# Binding a carrier domain: which side chains suit its acidic, leucine-lined helical face

The surface this 94-residue minibinder covers is a helical face of the target with two characters. Its middle is greasy, lined with leucines and a valine, while its rim carries charge: acidic residues in several places, arginines toward one end. The target is a carrier domain-containing protein from Paenibacillaceae, and carrier domains are well known for holding their cargo on a cofactor attached to a conserved serine. The structures are models, and whether each change helped or hurt binding is likewise a computed prediction that no experiment has checked.

Target sequence: MERNQEALKRRLVELAFEIAGEGELGEDQDYEVYLTSPLPELGVDSLTALELAVHLEREFGTRLEEQELTQIRTLEDIVRFVEAKGD

Starting binder sequence: PSRAELRALLRYVKFMREVLREEGSESAVIVARVMILIISEEHPDNPALQAFKAWLERFVEAMSHMDEEEQRRTREEQAEVLERVVREVEAALA

Co-folded model of the target and the binder:
Amino acid sequence: MERNQEALKRRLVELAFEIAGEGELGEDQDYEVYLTSPLPELGVDSLTALELAVHLEREFGTRLEEQELTQIRTLEDIVRFVEAKGD
Amino acid sequence: PSRAELRALLRYVKFMREVLREEGSESAVIVARVMILIISEEHPDNPALQAFKAWLERFVEAMSHMDEEEQRRTREEQAEVLERVVREVEAALA
Repeated sequence: MERNQEALKRRLVELAFEIAGEGELGEDQDYEVYLTSPLPELGVDSLTALELAVHLEREFGTRLEEQELTQIRTLEDIVRFVEAKGD
Repeated sequence: PSRAELRALLRYVKFMREVLREEGSESAVIVARVMILIISEEHPDNPALQAFKAWLERFVEAMSHMDEEEQRRTREEQAEVLERVVREVEAALA
């Protein structure tokens, strides 16, 4: 059903913790809060956000445009850009 | 350059090295262009990153004159250049 969207969201949050080193997401944590948080509040700077987007592109076989990469404010923005290209 | 400036440089160089090794030429150019913007806006006072920005600008320009085979070869060669830069910066920070 919607498993690919949920997998994308969970994987993106996992990557953010792995790359940014901001701790770890436990199974009981609500990752939706992390998806909508402004990236600076998560300790994710512009370089880390670029890294996350590139890793996600590699994993899901999509390509974000330069303009999309400069517009990222939250992890959810990356998800939206990837999903928009899935069609 | 300060230790903080070198640590910042190391992050950019390490990621660009990864991109050169792992991604295609179009993606590498896009990443380089975005890095140029980030460095320009967020690190105007870091001379090490300004030098790396200049390298990124030269990389993007050179790639625009190359065919696909030349671009692939350049990505491989420049990844080795950046590998040496990583080693030198890490040694300076040790």

In the starting model, the binder's first two helices did the work. Phe15 and Val34 covered the greasy middle around the target's Leu50, Arg11 paired with the target's Asp45, and Glu18 and Glu23 reached the target's Arg58. Each mutant below was compared with the parent sequence, meaning the best design up to that point.

## F15H + E18D + E42I

This mutant changed three contact residues. Phe15, on helix 1, lay against the target's Leu50, Glu51 and Val54. Glu18, one turn further along, hydrogen-bonded to His55 and formed a salt bridge with Arg58. Glu42, on helix 2, hydrogen-bonded to Ser46.

The combination was predicted to be severely damaging, and the parent sequence stayed as it was. The model did not settle on a trustworthy arrangement, so there are no new contacts to interpret. Swapping a large hydrophobic residue for a more polar histidine in a greasy patch may have contributed, but the three mutations cannot be separated.

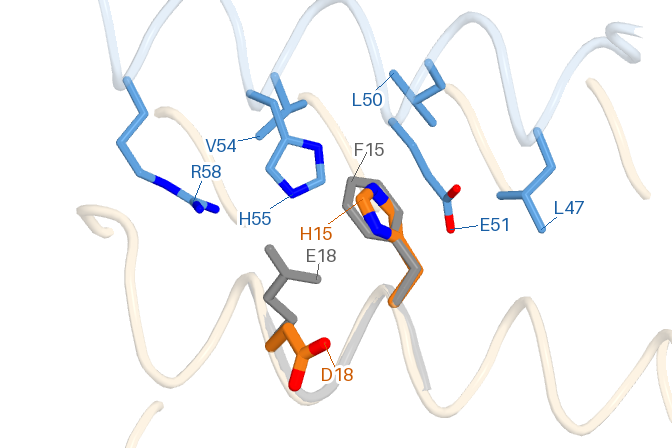
F15H and E18D laid onto the earlier design's pose, with the old side chains in gray, the new ones in orange and target residues Leu47, Leu50, Glu51, Val54, His55 and Arg58 in blue. Each close-up shows one of several predicted models, with close polar atoms joined by dashes; the text counts only contacts that most of the models share.

## Y12E + E18I + E42Q

Here Tyr12, which rested on the target's Leu47, became glutamate. Glu18, with its links to His55 and Arg58, became isoleucine, and Glu42, bonded to Ser46, became glutamine.

Computed binding went down, so the parent sequence was kept. Gln42 still hydrogen-bonded to Ser46. Glu12 still touched Leu47 but now sat near the target's Glu51, and Ile18 had only marginal contact with Arg58. The likely cost is electrostatic: one mutation put like charges together and another gave up a salt bridge, though their shares are unknown.

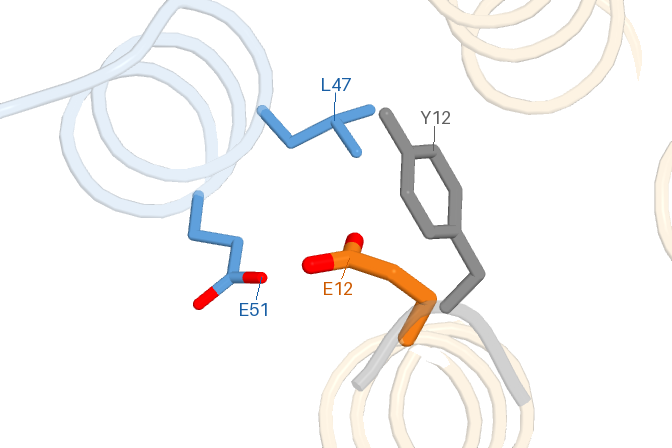
Y12E, with target residues Leu47 and Glu51.

## V34F

Val34 sits on helix 2, where it packed against the target's Leu50, Glu66 and Leu69. This single mutation replaced it with the larger, aromatic phenylalanine.

The mutant was predicted to impair binding and was not carried forward. Phe34 kept Leu50 and Leu69 but lost Glu66. Elsewhere, Glu18 lost its hydrogen bond to His55 and Ile30 its contact with Glu66. A plausible reading is that the bulkier ring fitted this site less well and disturbed its neighbors.

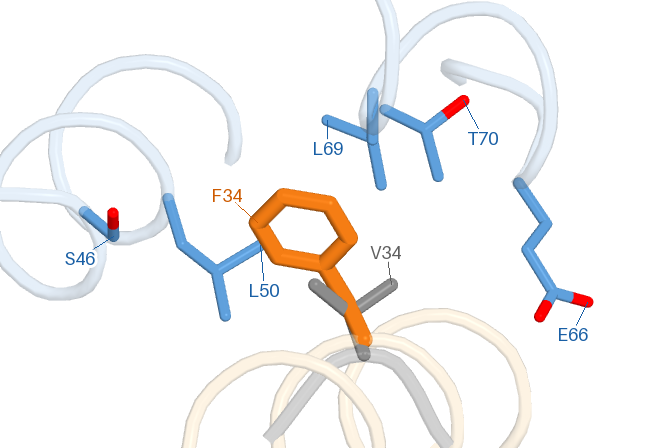
V34F, with target residues Ser46, Leu50, Glu66, Leu69 and Thr70.

## F15L

Phe15 came up again, this time alone and changed to leucine. In the parent sequence it still covered Leu50, Glu51 and Val54 of the target.

This mutation was predicted to be helpful, and the F15L mutant became the new parent sequence. Leu15 packed against Leu47, Leu50 and Glu51, while the binder's neighboring Val19 took up contact with Val54. Not every change looked favorable, since Glu18 and Glu23 now lay near the target's Glu51 and Glu57, which are also acidic. The gain probably reflects a smaller side chain that remained fully hydrophobic among the target's leucines.

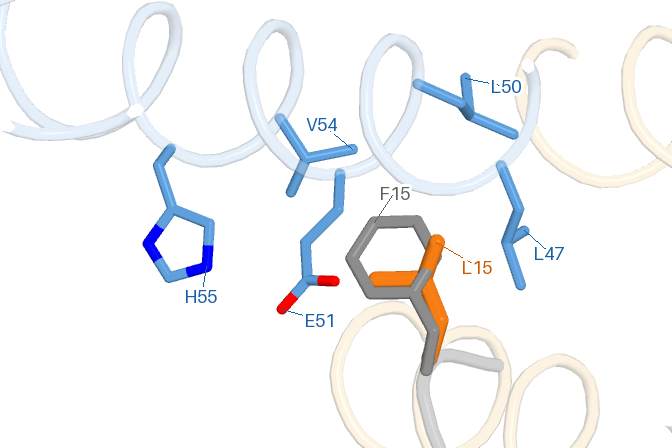
F15L, with target residues Leu47, Leu50, Glu51, Val54 and His55.

## V19N + R33F + L37I

Val19 had just gained its contact with the target's Val54. Arg33, on helix 2, lay against Glu66, and Leu37, a turn further on, had only slight contact with Glu66 and Thr70. They became asparagine, phenylalanine and isoleucine.

Predicted binding was much weaker, and the parent sequence stood. All three new residues made only faint contact, the binder shifted on the target, and Glu23 and Ile30 lost their packing on Val54 and Arg63. One likely factor is the mismatch in character, with a polar residue facing a valine and an uncharged one facing a glutamate. The data do not say which mutation mattered most.

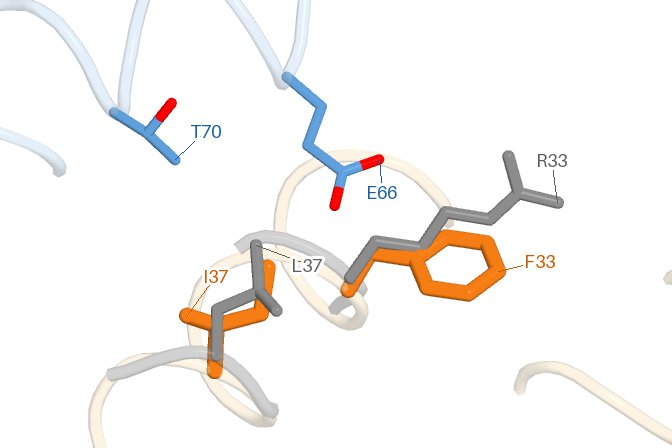
R33F and L37I, with target residues Glu66 and Thr70.

## E80G

Glu80 lies on helix 4, away from the target, and had no lasting contact with it. The mutation removed its side chain altogether.

It was predicted to be harmless, with no clear change in either direction, and the parent sequence was retained. Gly80 made no target contact either, which fits a position outside the interface.

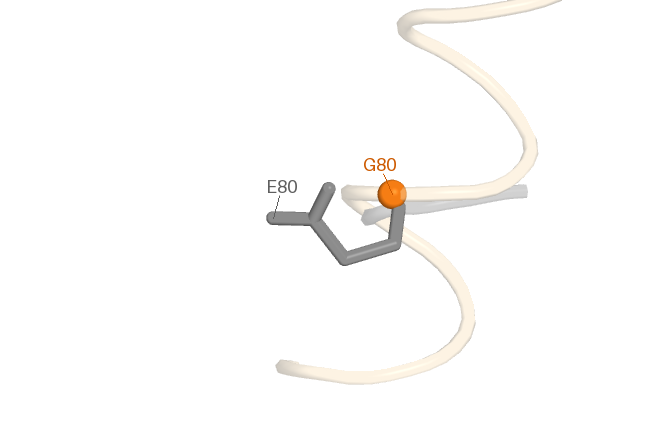
E80G, where no target residue is close enough to be drawn.

## E26K + V31I + I38L

Glu26, near the start of helix 2, packed against the target's Arg63 and formed a salt bridge with it. Val31 lay on Leu50, and Ile38 on Ser46. The mutant carried lysine, isoleucine and leucine in their places.

The combination was predicted to be harmful and was dropped. Ile31 reached both Leu50 and Val54, and Leu38 stayed on Ser46, so those two contacts held. Lys26, however, sat close to Arg63 with the same charge, and Ser27 lost its hydrogen bond to Glu57. The charge reversal is the likeliest culprit, although it was not tested alone.

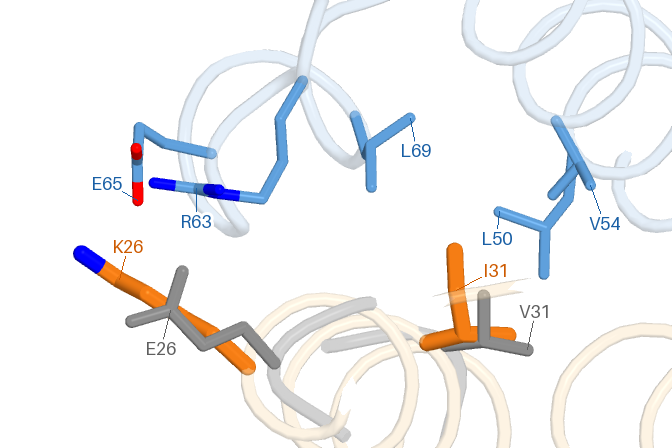
V31I and E26K, with target residues Leu50, Val54, Arg63, Glu65 and Leu69.

## I30T

Ile30, on helix 2, packed against the target's Arg63. Threonine is smaller and carries a hydroxyl group.

The mutation was tolerated, with predicted binding about level, and the parent sequence did not change. Thr30 hydrogen-bonded to Arg63 and touched Glu66. A polar contact may have made up for the lost hydrophobic bulk at this charged edge.

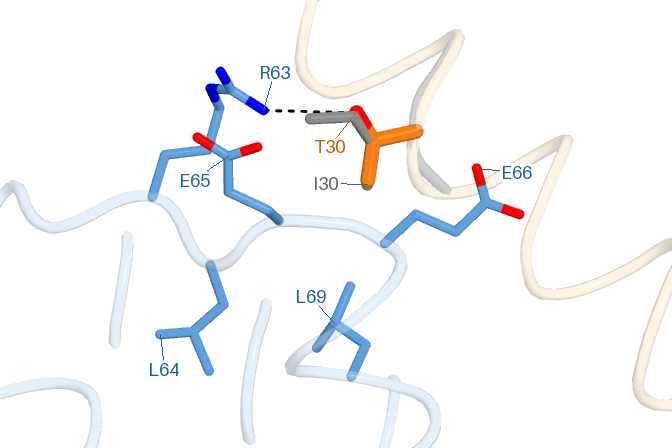
I30T, with target residues Arg63, Leu64, Glu65, Glu66 and Leu69.

## E26D + S27Q + I38R

Glu26 again held the target's Arg63, Ser27 hydrogen-bonded to both Glu57 and Arg63, and Ile38 rested on Ser46. The new residues were aspartate, glutamine and arginine.

Computed binding went down, and the mutant was set aside. Asp26 preserved the salt bridge, and Gln27 kept both hydrogen bonds. Arg38 gained contacts, packing on Ser46 and Thr70 and hydrogen-bonding to the backbone of Thr70, but it also came near the target's Arg73. Meanwhile Val19 and Glu23 both lost their packing on Val54. Like charges at Arg38 and Arg73 may explain part of the loss. More contacts did not mean a better prediction.

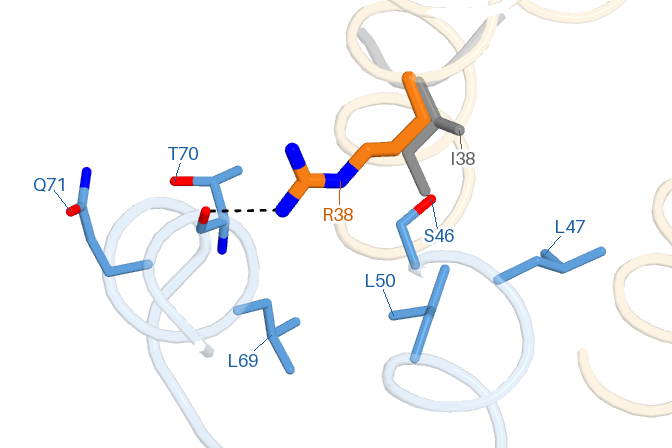
I38R, with target residues Ser46, Leu47, Leu50, Leu69, Thr70 and Gln71.

## E23D + I30T + R33K

Glu23, in the loop between the first two helices, paired with the target's Arg58 and touched Val54, but also sat near the acidic Glu57. Ile30 packed on Arg63, and Arg33 on Glu66. This mutant shortened Glu23 to aspartate, repeated I30T and exchanged arginine for lysine.

The trio was predicted to be tolerated, neither better nor worse to any clear degree, so the parent sequence remained. Asp23 kept the salt bridge to Arg58, while Thr30 and Lys33 both lay on Glu66. The result is reasonable, given that the charges at positions 23 and 33 were conserved.

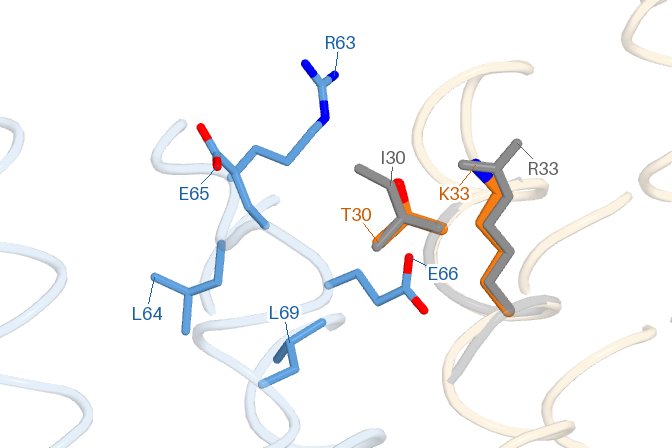
I30T and R33K, with target residues Arg63, Leu64, Glu65, Glu66 and Leu69.

## V34L

Val34 still covered Leu50, Glu66 and Leu69. Leucine is hydrophobic too, and only slightly larger.

Even so, the mutation was predicted to impair binding, and valine stayed. Leu34 touched the same three target residues, but Ile30 lost its contact with Arg63 and Arg33 its contact with Glu66. As with V34F, extra size at this position may have disturbed the surrounding fit.

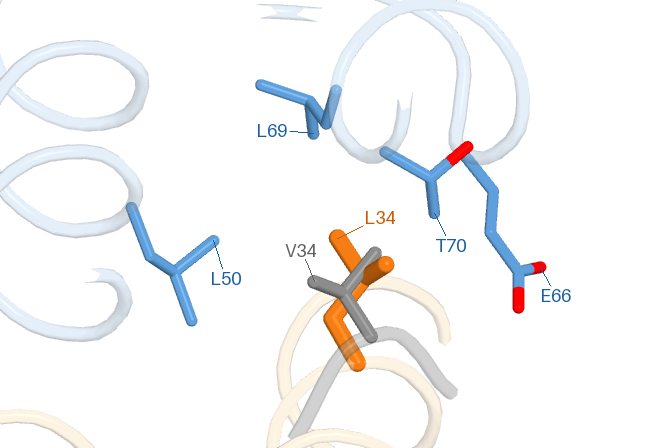
V34L, with target residues Leu50, Glu66, Leu69 and Thr70.

## Y12M + E23D + E42D

Tyr12 packed on the target's Leu47, Glu23 paired with Arg58, and Glu42 hydrogen-bonded to Ser46. They were changed to methionine, aspartate and aspartate.

Predicted binding was weaker, and the parent sequence was kept. Met12 still covered Leu47 and Asp23 still paired with Arg58, but Asp42 had little more than grazing contact with Ser46. The shorter acid at position 42 may simply have reached less well. The loss of the tyrosine ring could also matter, and this mutant cannot tell the two apart.

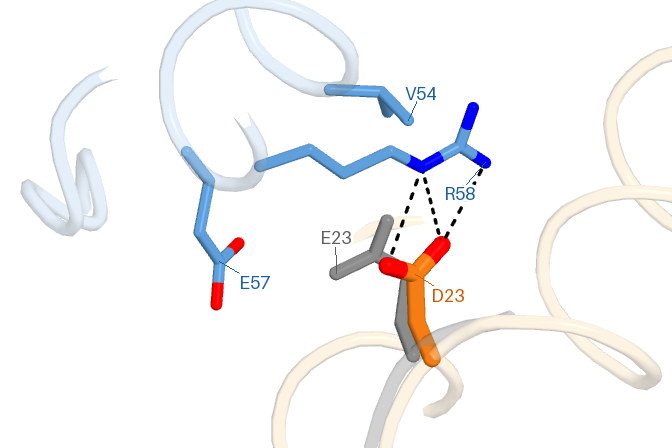
E23D, with target residues Val54, Glu57 and Arg58.

## R11Y

Arg11, on helix 1, formed a salt bridge with the target's Asp45, packed on Leu47 and hydrogen-bonded to Thr48. Tyrosine offers an aromatic ring but no positive charge.

The mutation was predicted to be damaging, so arginine remained. Tyr11 packed on Leu47 and Glu51 and hydrogen-bonded to Glu51, while Glu23 lost its packing on Val54. The new contacts probably did not replace the charge pairing with Asp45.

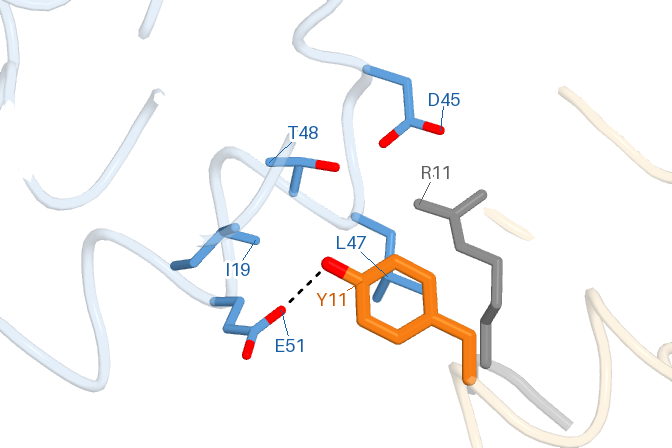
R11Y, with target residues Ile19, Asp45, Leu47, Thr48 and Glu51.

## E22D

Glu22, near the end of helix 1, only skimmed the target's Arg58. Aspartate keeps the charge on a shorter side chain.

There was no clear change in predicted binding, and the parent sequence carried on. Asp22 formed a salt bridge with Arg58, yet this brought no visible benefit. Arg58 already had acidic partners in Glu18 and Glu23, so another may have added little.

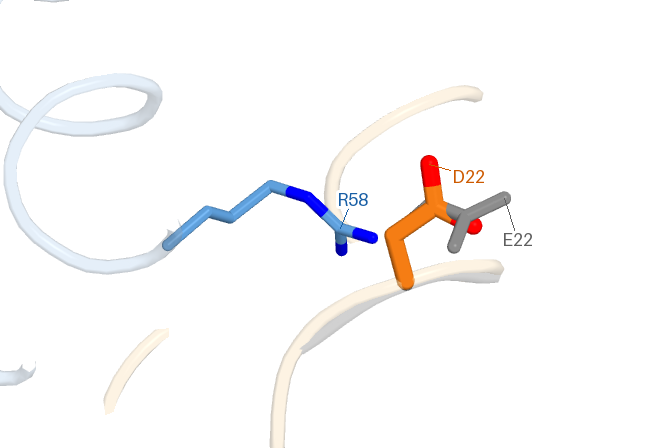
E22D, with target residue Arg58.

## A8E + E23D + S27T

Ala8, early in helix 1, had no lasting contact with the target. Glu23 paired with Arg58 but also lay near Glu57, and Ser27 hydrogen-bonded to Glu57 and Arg63. The mutant carried glutamate, aspartate and threonine.

This combination was predicted to be advantageous, and all three mutations entered the new parent sequence. Asp23 kept its salt bridge and was no longer close to Glu57. Thr27 gave up Arg63 but kept its hydrogen bond to Glu57 and packed against it. Glu8 came near Asp45, a pairing of like charges that would not be expected to help. Less repulsion at position 23 may have contributed, but E23D had brought no gain in two earlier combinations, so the source of the improvement is open.

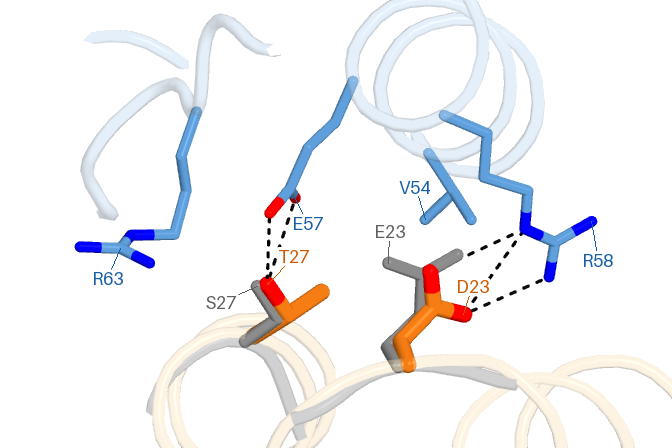
E23D and S27T, with target residues Val54, Glu57, Arg58 and Arg63.

## E80G in the updated parent

The same helix 4 mutation was then tried in the new parent sequence, where Glu80 again had no lasting contact with the target.

Once more it was predicted to be harmless, and glutamate stayed. Gly80 touched nothing on the target, consistent with a site that has no direct role in binding.

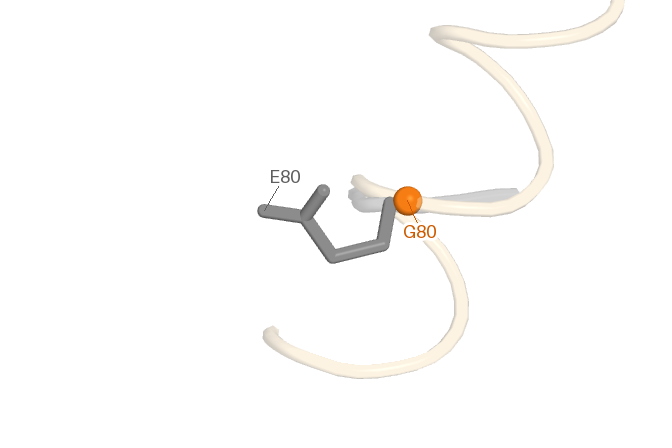
E80G, where no target residue is close enough to be drawn.

## L9A + L37I + A48P

Leu9 on helix 1 and Ala48 on helix 3 had no lasting target contacts, while Leu37 packed on the target's Glu66. They became alanine, proline and isoleucine at position 37.

The mutant was predicted to be tolerated, with no real shift either way, and it was not adopted. Ile37 kept Glu66 and added Thr70. Leucine and isoleucine are similar in size and polarity, which fits the neutral result.

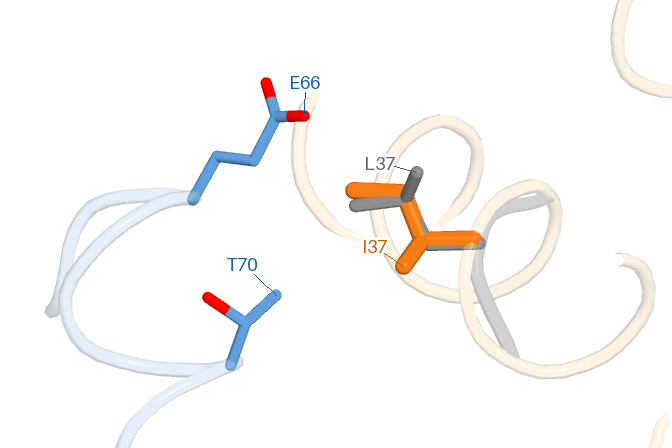
L37I, with target residues Glu66 and Thr70.

## The final design

The best design was therefore the parent sequence carrying F15L, A8E, E23D and S27T. It was predicted to bind far better than the starting design, with a confidently modelled interface.

Final binder sequence: PSRAELRELLRYVKLMREVLREDGSETAVIVARVMILIISEEHPDNPALQAFKAWLERFVEAMSHMDEEEQRRTREEQAEVLERVVREVEAALA

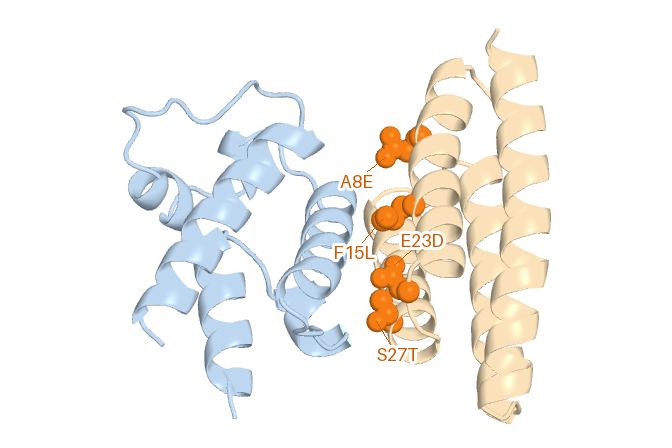
The whole final complex, with the target in pale blue, the binder in pale orange and the side chains that differ from the start as orange spheres.

## What this target wants from a binder

The predictions favor a compact hydrophobic center. Leucine at position 15 suits the target's Leu47, Leu50 and Glu51 better than phenylalanine. Valine at 34 is the clearest case for restraint, since both larger replacements, each tested alone, were predicted to be harmful. Val19, facing Val54, probably should stay hydrophobic, though its asparagine version was tested only alongside other mutations.

Around that center, charge should oppose charge. Arginine at 11 answers Asp45, and losing it alone was predicted to be costly. Acidic residues at 18 and 23 suit Arg58, with aspartate workable at 23. An acid at 26 suits Arg63, and lysine there is best avoided, as is arginine at 38 near Arg73. Those warnings about 26 and 38 come from combinations, so they are likely rather than settled.

Tyr12 over Leu47 and Glu42 beside Ser46 are sensible to keep, because every mutant that altered them was predicted to be worse, but neither was changed on its own. Position 30 accepts isoleucine or threonine, and position 33 appears to accept either basic residue opposite Glu66. Position 80 lies outside the interface and offers little to gain. Above all, a new contact is no guarantee: several mutants gained one and were still predicted to bind no better, or worse.